Nanobody substitutions against a Verrucomicrobiota phosphocarrier protein

The site considered here, on a phosphocarrier protein from Verrucomicrobiota, mixes acidic and basic side chains with small alanines and a tyrosine, across helices and adjoining loops. Any binder must cover the nonpolar patches while accommodating charges that are costly to take out of water.

Target sequence: MSIQKELTIRNKMGMHARPAAQFVKRASKYQCDVWVEKDDEPVNGKSIMGLMMLAAGRGETIKIIADGSDAEAAVADLEELVTSGFGDSE

Starting nanobody (VHH, 112 residues): EVQLVESGGGLVQAGGSLRLSCVASGINANTDRMAWYRQPPGNERDWVATILDERIVYADSVKGRFTVSRDNAKNTLYLQMNSLEPEDTATYYCWDISNDIWGQGTLVTVSS

Modelled complex:
């Protein structure tokens, strides 16, 4: 089962090391595959290095792509993280 | 540490209902971010439903038949299963997502 969701980065610093680690921690708990795409270039959503390579900044759009039995749950959890700005006060 | 105990499983005929419970205990136990999974005999563990604070998400195969609820005062997560079918036969597990802790499981058998 494949689920896709486009989200906008809201935090001031964007997808830097700490947000990437938070994303990976949540994504890695699910059985499904998780990919994150910016400008049609997908990276492994369970890889901190992969996510940092996106260089996704505030106001930029990313697409979360999940494939597996719990993909819908994974996307719901990760959407909450991204839309909250990764817990950043900005 | 958090421990999870499922109960309420048993033998039921097709079309019947069961209510499963998952009790969370231990320091900082809560039911804020939890899930139900099931493992049919001889198969991999499969997702059933997830609660994330106020949001509940269900697998397509159980939508309309299964309902997740919780009682925060008792640190208990529930799964109400209605209109059961033989393919719902499985060991049902609860999962504490934040702590990455699984329960021991409760067996549900649905006969035709």
């Amino acid at each position: 089962m494949s689920i896709q969701k486009e989200l906008t980065i809201r935090n001031k610093m964007g997808m830097h090391a700490r947000p990437a680690a938070q994303f990976v921690k949540r994504a890695s708990k699910y059985q499904c595959d998780v990919w994150v795409e910016k400008d049609d270039e997908p990276v492994n959503g369970k890889s901190i290095m992969g996510l940092m390579m996106l260089a996704a900044g505030r106001g930029e759009t990313i697409k979360i792509i999940a494939d597996g039995s719990d993909a819908e749950a994974a996307v719901a959890d990760l959407e909450e993280l991204v839309t909250s700005g990764f817990g950043d006060s900005e | 540490e958090v421990q999870l105990v499922e109960s309420g499983g048993g033998l039921v005929q097709a079309g019947g209902s069961l209510r499963l419970s998952c009790v969370a205990s231990g320091i900082n136990a809560n039911t804020d971010r939890m899930a139900w999974y099931r493992q049919p005999p001889g198969n991999e563990r499969d997702w059933v439903a997830t609660i994330l604070d106020e949001r509940i998400v269900y697998a397509d195969s159980v939508k309309g038949r299964f309902t997740v609820s919780r009682d925060n005062a008792k640190n208990t997560l529930y799964l109400q299963m209605n209109s059961l079918e033989p393919e719902d036969t499985a060991t049902y597990y609860c999962w504490d997502i934040s702590n990455d802790i699984w329960g021991q499981g409760t067996l549900v058998t649905v006969s035709s």

All structures and binding outcomes below are computed, not measured. Numbering runs sequentially along each chain and follows no antibody scheme. Each mutant is built on and compared with the reference, the best design so far. Substitutions are always in the binder. The first reference is the starting nanobody, which has no reliable placement on the target.

1. As a variant of the reference, R33Y/I97V is predicted to be a weaker binder. It trades a CDR1 positive charge for an aromatic ring and shortens a CDR3 side chain. Neither design docks convincingly, so contacts cannot explain the loss.

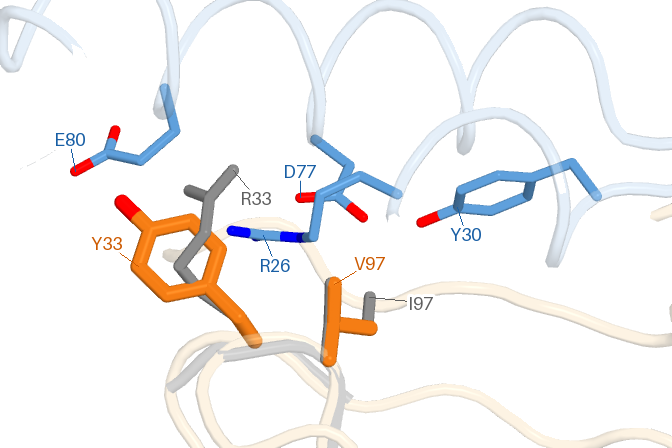
R33Y/I97V with target R26, Y30, D77 and E80, the old binder laid onto the new pose; in close-ups, old side chains are gray, new ones orange and target residues blue. Each close-up shows one of several predicted models, with close polar atoms joined by dashes; the text goes by what most predictions agree on, which may be fewer bonds.

2. The L52M/I97V variant is expected to bind less strongly. A flexible methionine replaces the branched leucine in CDR2, but the placement remains uncertain and neither substitution can be singled out.

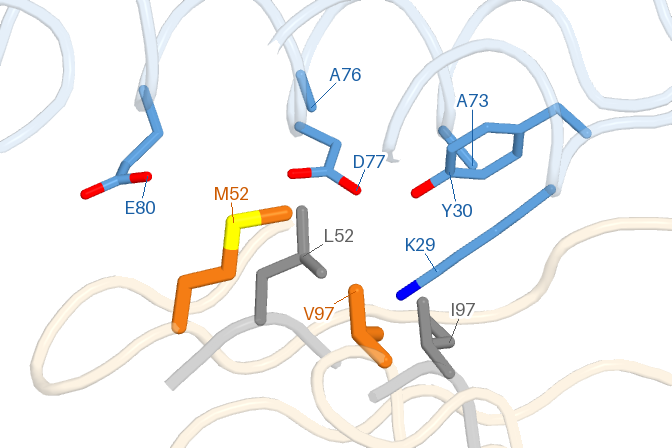
L52M/I97V with target K29, Y30, A76 and D77.

3. For L52I/R55I, the modelled interface binds worse. CDR2 gains two β-branched side chains and loses a positive charge, with no dependable contacts to interpret.

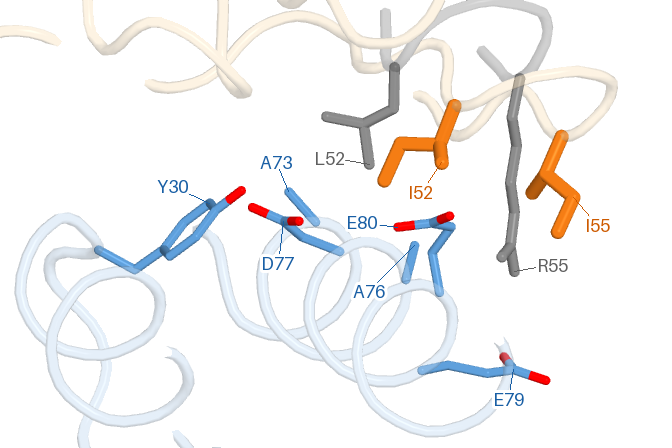
L52I/R55I with target A76, D77, E79 and E80.

4. L52V/R55M likely loosens binding, according to the prediction. Position 52 shrinks, while position 55 stays long but becomes neutral. The binding geometry is still unresolved.

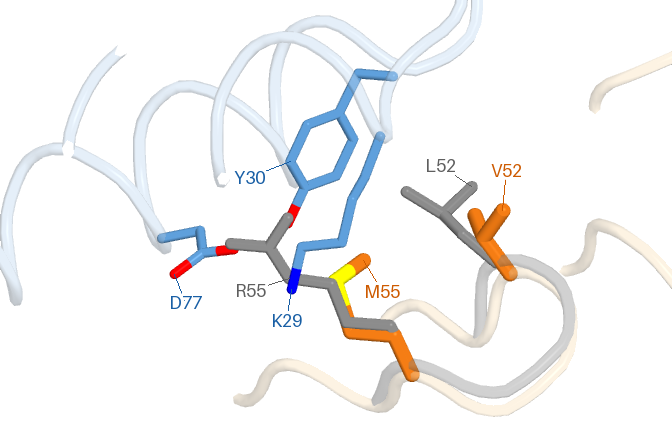
L52V/R55M with target K29, Y30 and D77, the old binder laid onto the new pose.

5. R55N gives a weaker predicted binder. This single substitution suggests that the length or charge of arginine is useful, although no partner can be assigned to it here.

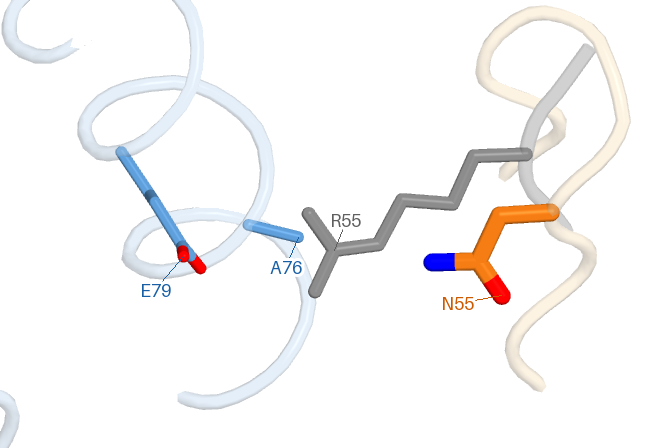
R55N with target A76 and E79.

6. The L52F variant is computed to bind less strongly. An aromatic ring is thus no improvement on leucine, for reasons the uncertain model cannot show. The starting nanobody remains the reference.

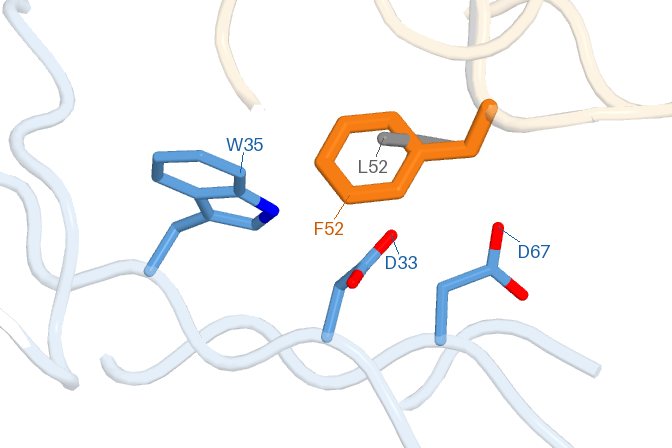
L52F with target D33, W35 and D67, the old binder laid onto the new pose.

7. For D53N, the modelled interface binds better. The nanobody now has a credible placement, in which CDR2 residue N53 hydrogen-bonds to target E80. Aspartate would be expected to repel that carboxylate, whereas the similarly sized amide can donate a hydrogen bond to it. D53N is carried forward as the reference.

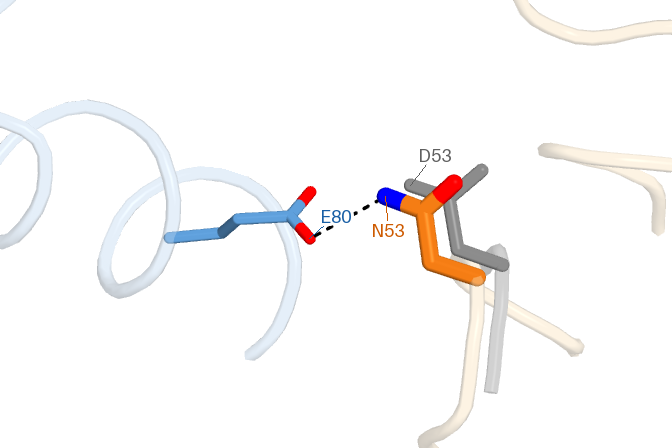
D53N with target E80.

8. N28G leaves predicted binding about as tight as before. Neither asparagine nor glycine at this CDR1 position keeps a lasting contact with the target, which fits the neutral result. The reference is unchanged.

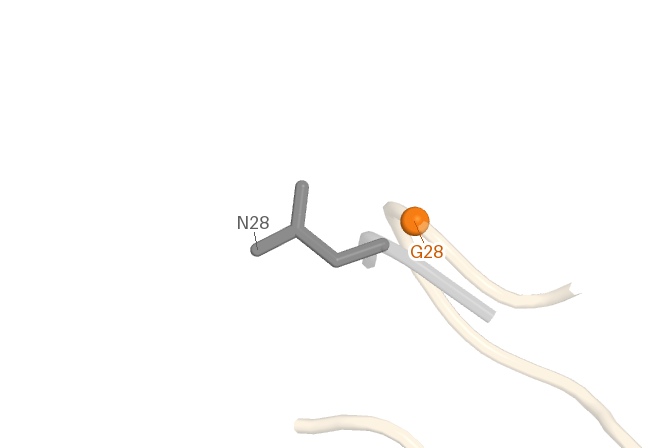
N28G, with no target residue close enough to be drawn.

9. L52Q/I97V is predicted to be a much weaker binder. In the reference, L52 rests against target A76 and D77, and I97 makes a backbone hydrogen bond with target K29. The mutant can no longer be placed reliably. Glutamine plausibly suits the alanine surface less well than leucine, and valine could in principle keep a backbone bond, but the two effects are not separated.

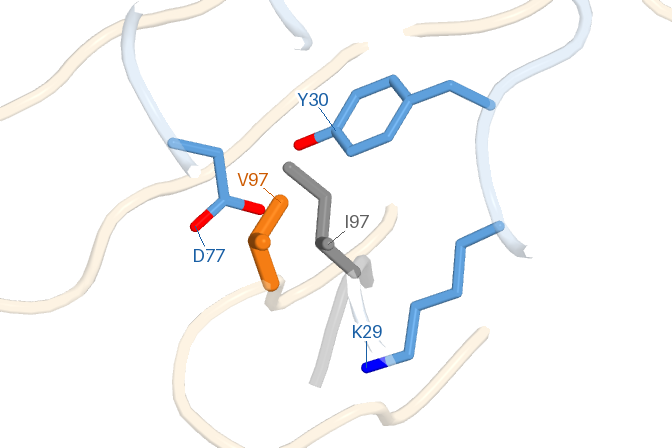
The I97V substitution with target K29, Y30 and D77.

10. The R33G variant is expected to bind far less strongly. R33 forms salt bridges with target D77 and E80, despite lying near the like-charged target R26. Glycine removes the side chain, and the defined binding mode disappears. The attraction to the acids appears to outweigh the repulsion, consistent with the decline in mutant 1, which also lacks this arginine.

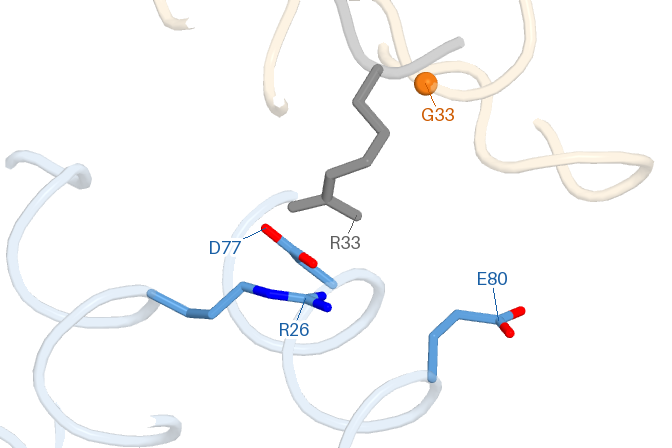
R33G with target R26, D77 and E80.

11. For L52R/R55H, the modelled interface binds much worse. Besides the L52 packing, the reference has R55 lying against target A76 and forming a salt bridge with target E79. The mutant has no trustworthy placement. Histidine is shorter and mostly neutral, and arginine at 52 may fit poorly over the alanine, so either could contribute.

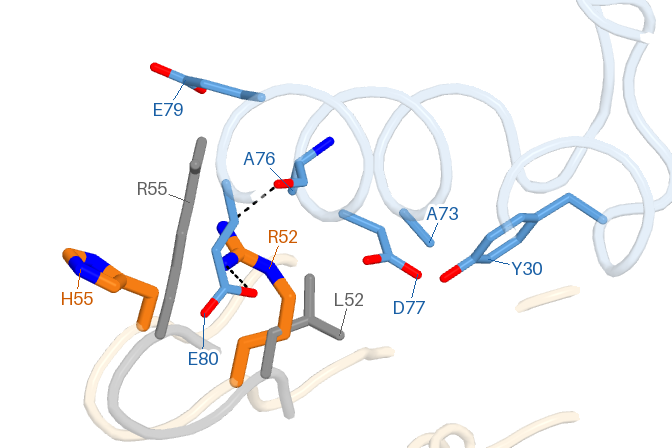
L52R/R55H with target A76, D77, E79 and E80.

12. L52R/R55Y makes the binder far looser in the prediction, again without a settled placement. Tyrosine offers packing surface but cannot replace the salt bridge to target E79. Moving the positive charge from 55 to 52 evidently does not compensate, even on this acidic helix.

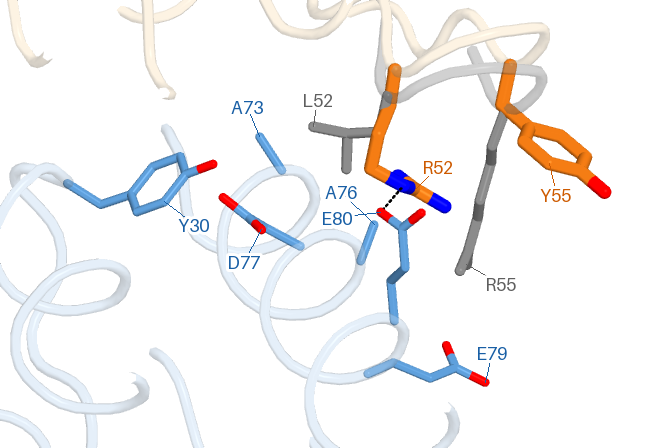
L52R/R55Y with target A76, D77, E79 and E80.

13. N28G/V57L is predicted to be a much stronger binder. Position 28 stays off the target. In CDR2, V57 packs against target A73, whereas L57 only grazes target E72, A73 and A76. Elsewhere, R55 loses its packing on target A76, I97 loses its bond to target K29, and framework D60 is no longer close to the like-charged target E72. Apart from that possible relief of repulsion, the contacts do not explain the gain. The neutral result for N28G alone points toward V57L, although it is not tested singly. Both substitutions enter the reference.

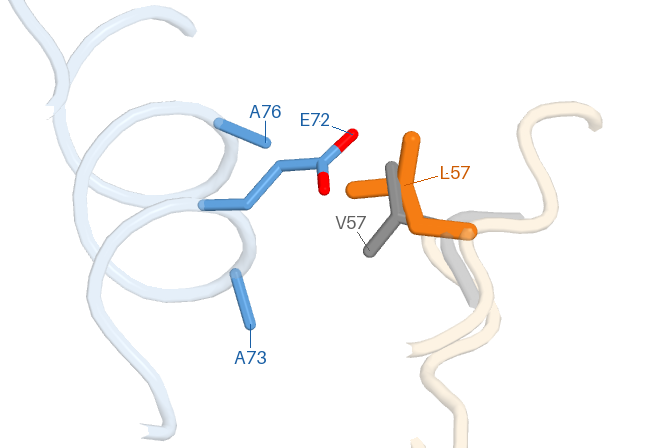
The V57L substitution with target E72, A73 and A76.

14. The R55E/N99E variant is computed to bind less strongly. The salt bridge to target E79 is lost, and E55 merely brushes target A76. CDR3 position 99 has no stable contact before or after, and new packing of binder T50 on target A73 does not offset the loss. Charge reversal at 55 is the likelier cause, though both substitutions add negative charge opposite an acidic surface.

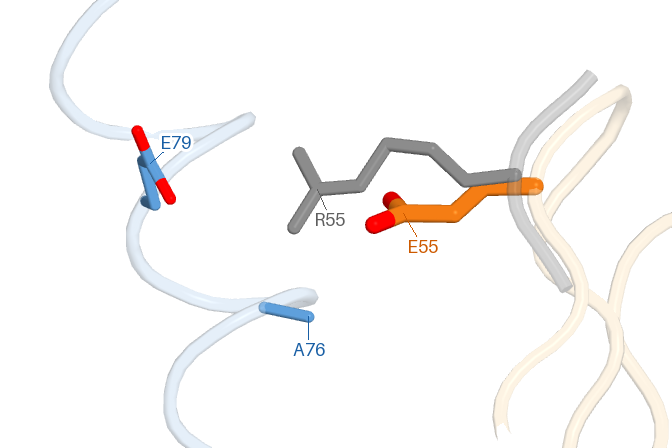
The R55E substitution with target A76 and E79.

15. For I56L, the modelled interface binds about the same. Neither isomer at this CDR2 position engages the target consistently. The backbone bond between I97 and target K29 returns without evident benefit, and the reference stands.

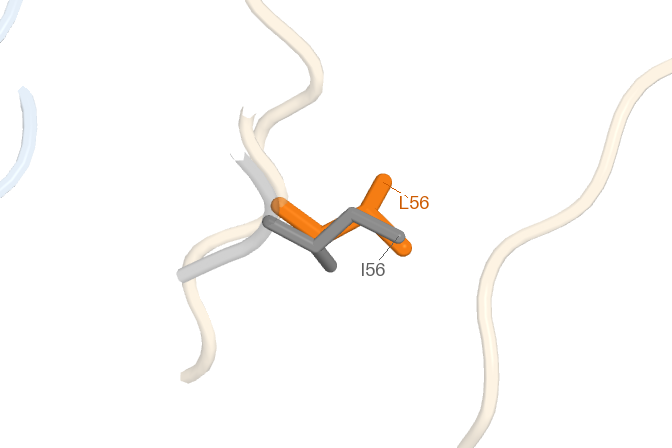
I56L, with no target residue close enough to be drawn.

16. W95I makes the binder much looser in the prediction. W95 in CDR3 packs against target K29 and Y30, while isoleucine keeps no regular contact. The broad indole ring probably covers the lysine's aliphatic stem and the tyrosine ring in a way that a smaller hydrophobe cannot. Regaining the I97 backbone bond does not make up for it.

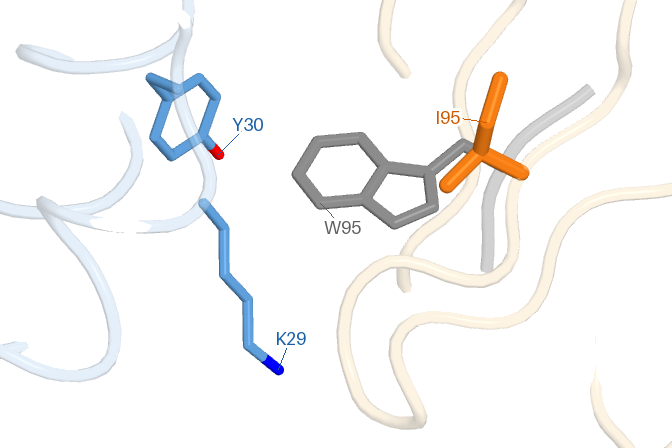
W95I with target K29 and Y30.

17. D32N/S98D is predicted to be a stronger binder. CDR1 position 32 has no persistent contact in either form. S98 in CDR3 also has none, but D98 makes a backbone hydrogen bond with target K29, and the I97 bond to that lysine returns. Aspartate may be favored near the lysine's positive charge, though no salt bridge is seen and D32N may also contribute. Both substitutions are kept.

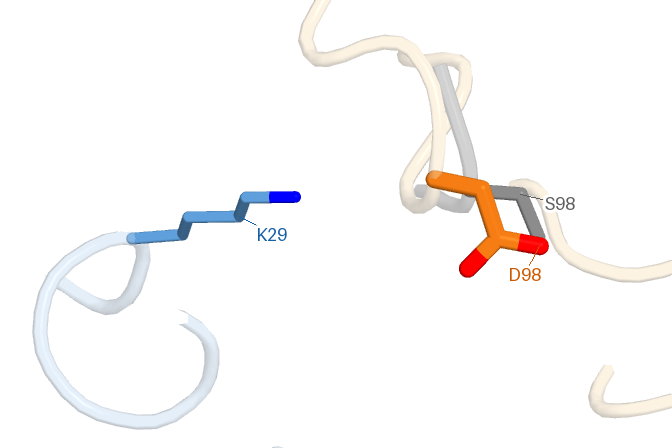
The S98D substitution with target K29.

The best design overall is mutant 17, which carries N28G/D32N/D53N/V57L/S98D. It has a confidently modelled interface and is predicted to bind far better than the starting nanobody.

Final sequence: EVQLVESGGGLVQAGGSLRLSCVASGIGANTNRMAWYRQPPGNERDWVATILNERILYADSVKGRFTVSRDNAKNTLYLQMNSLEPEDTATYYCWDIDNDIWGQGTLVTVSS

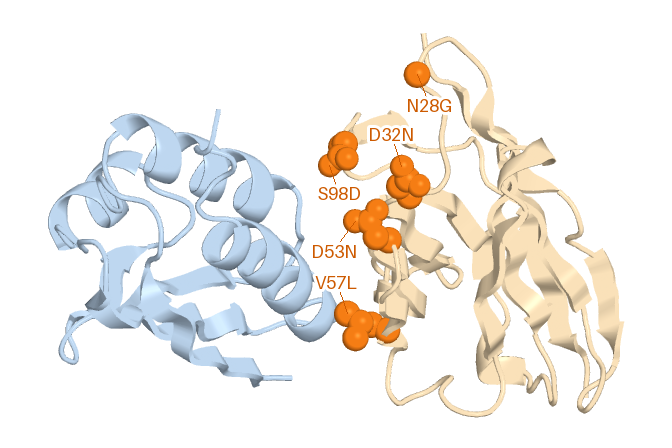
The whole final complex, with the target pale blue, the binder pale orange and side chains that differ from the start as orange spheres.

Against the target's acidic helix, the predictions favor long, positively charged side chains: binder R33 for target D77 and E80, and binder R55 for target E79. They favor leucine at 52, against target A76 and D77, since every mutant replacing it fares worse, though mostly alongside another substitution. A neutral amide is preferred to aspartate at 53, even though its bond to target E80 is not among the final model's contacts. Leucine appears preferable to valine at 57, for unclear reasons.

At target K29 and Y30, the predictions favor the large aromatic W95, with binder I97 and D98 making backbone hydrogen bonds to K29 and binder D100 packing against it. The framework also contributes contacts, none of them tested by substitution. Binder Y37 hydrogen-bonds to and packs against target D70, binder R45 makes a backbone hydrogen bond with target Q31, and binder W47 covers target D70, E72 and A73. Binder D60 again lies near target E72, a possible remaining repulsion.

The conservative or single changes tried at binder positions 28 and 56 make little difference. The predictions disfavor removing either arginine, placing acids at 53 or 55, introducing polar or charged residues at 52, and shrinking the aromatic side chain at 95.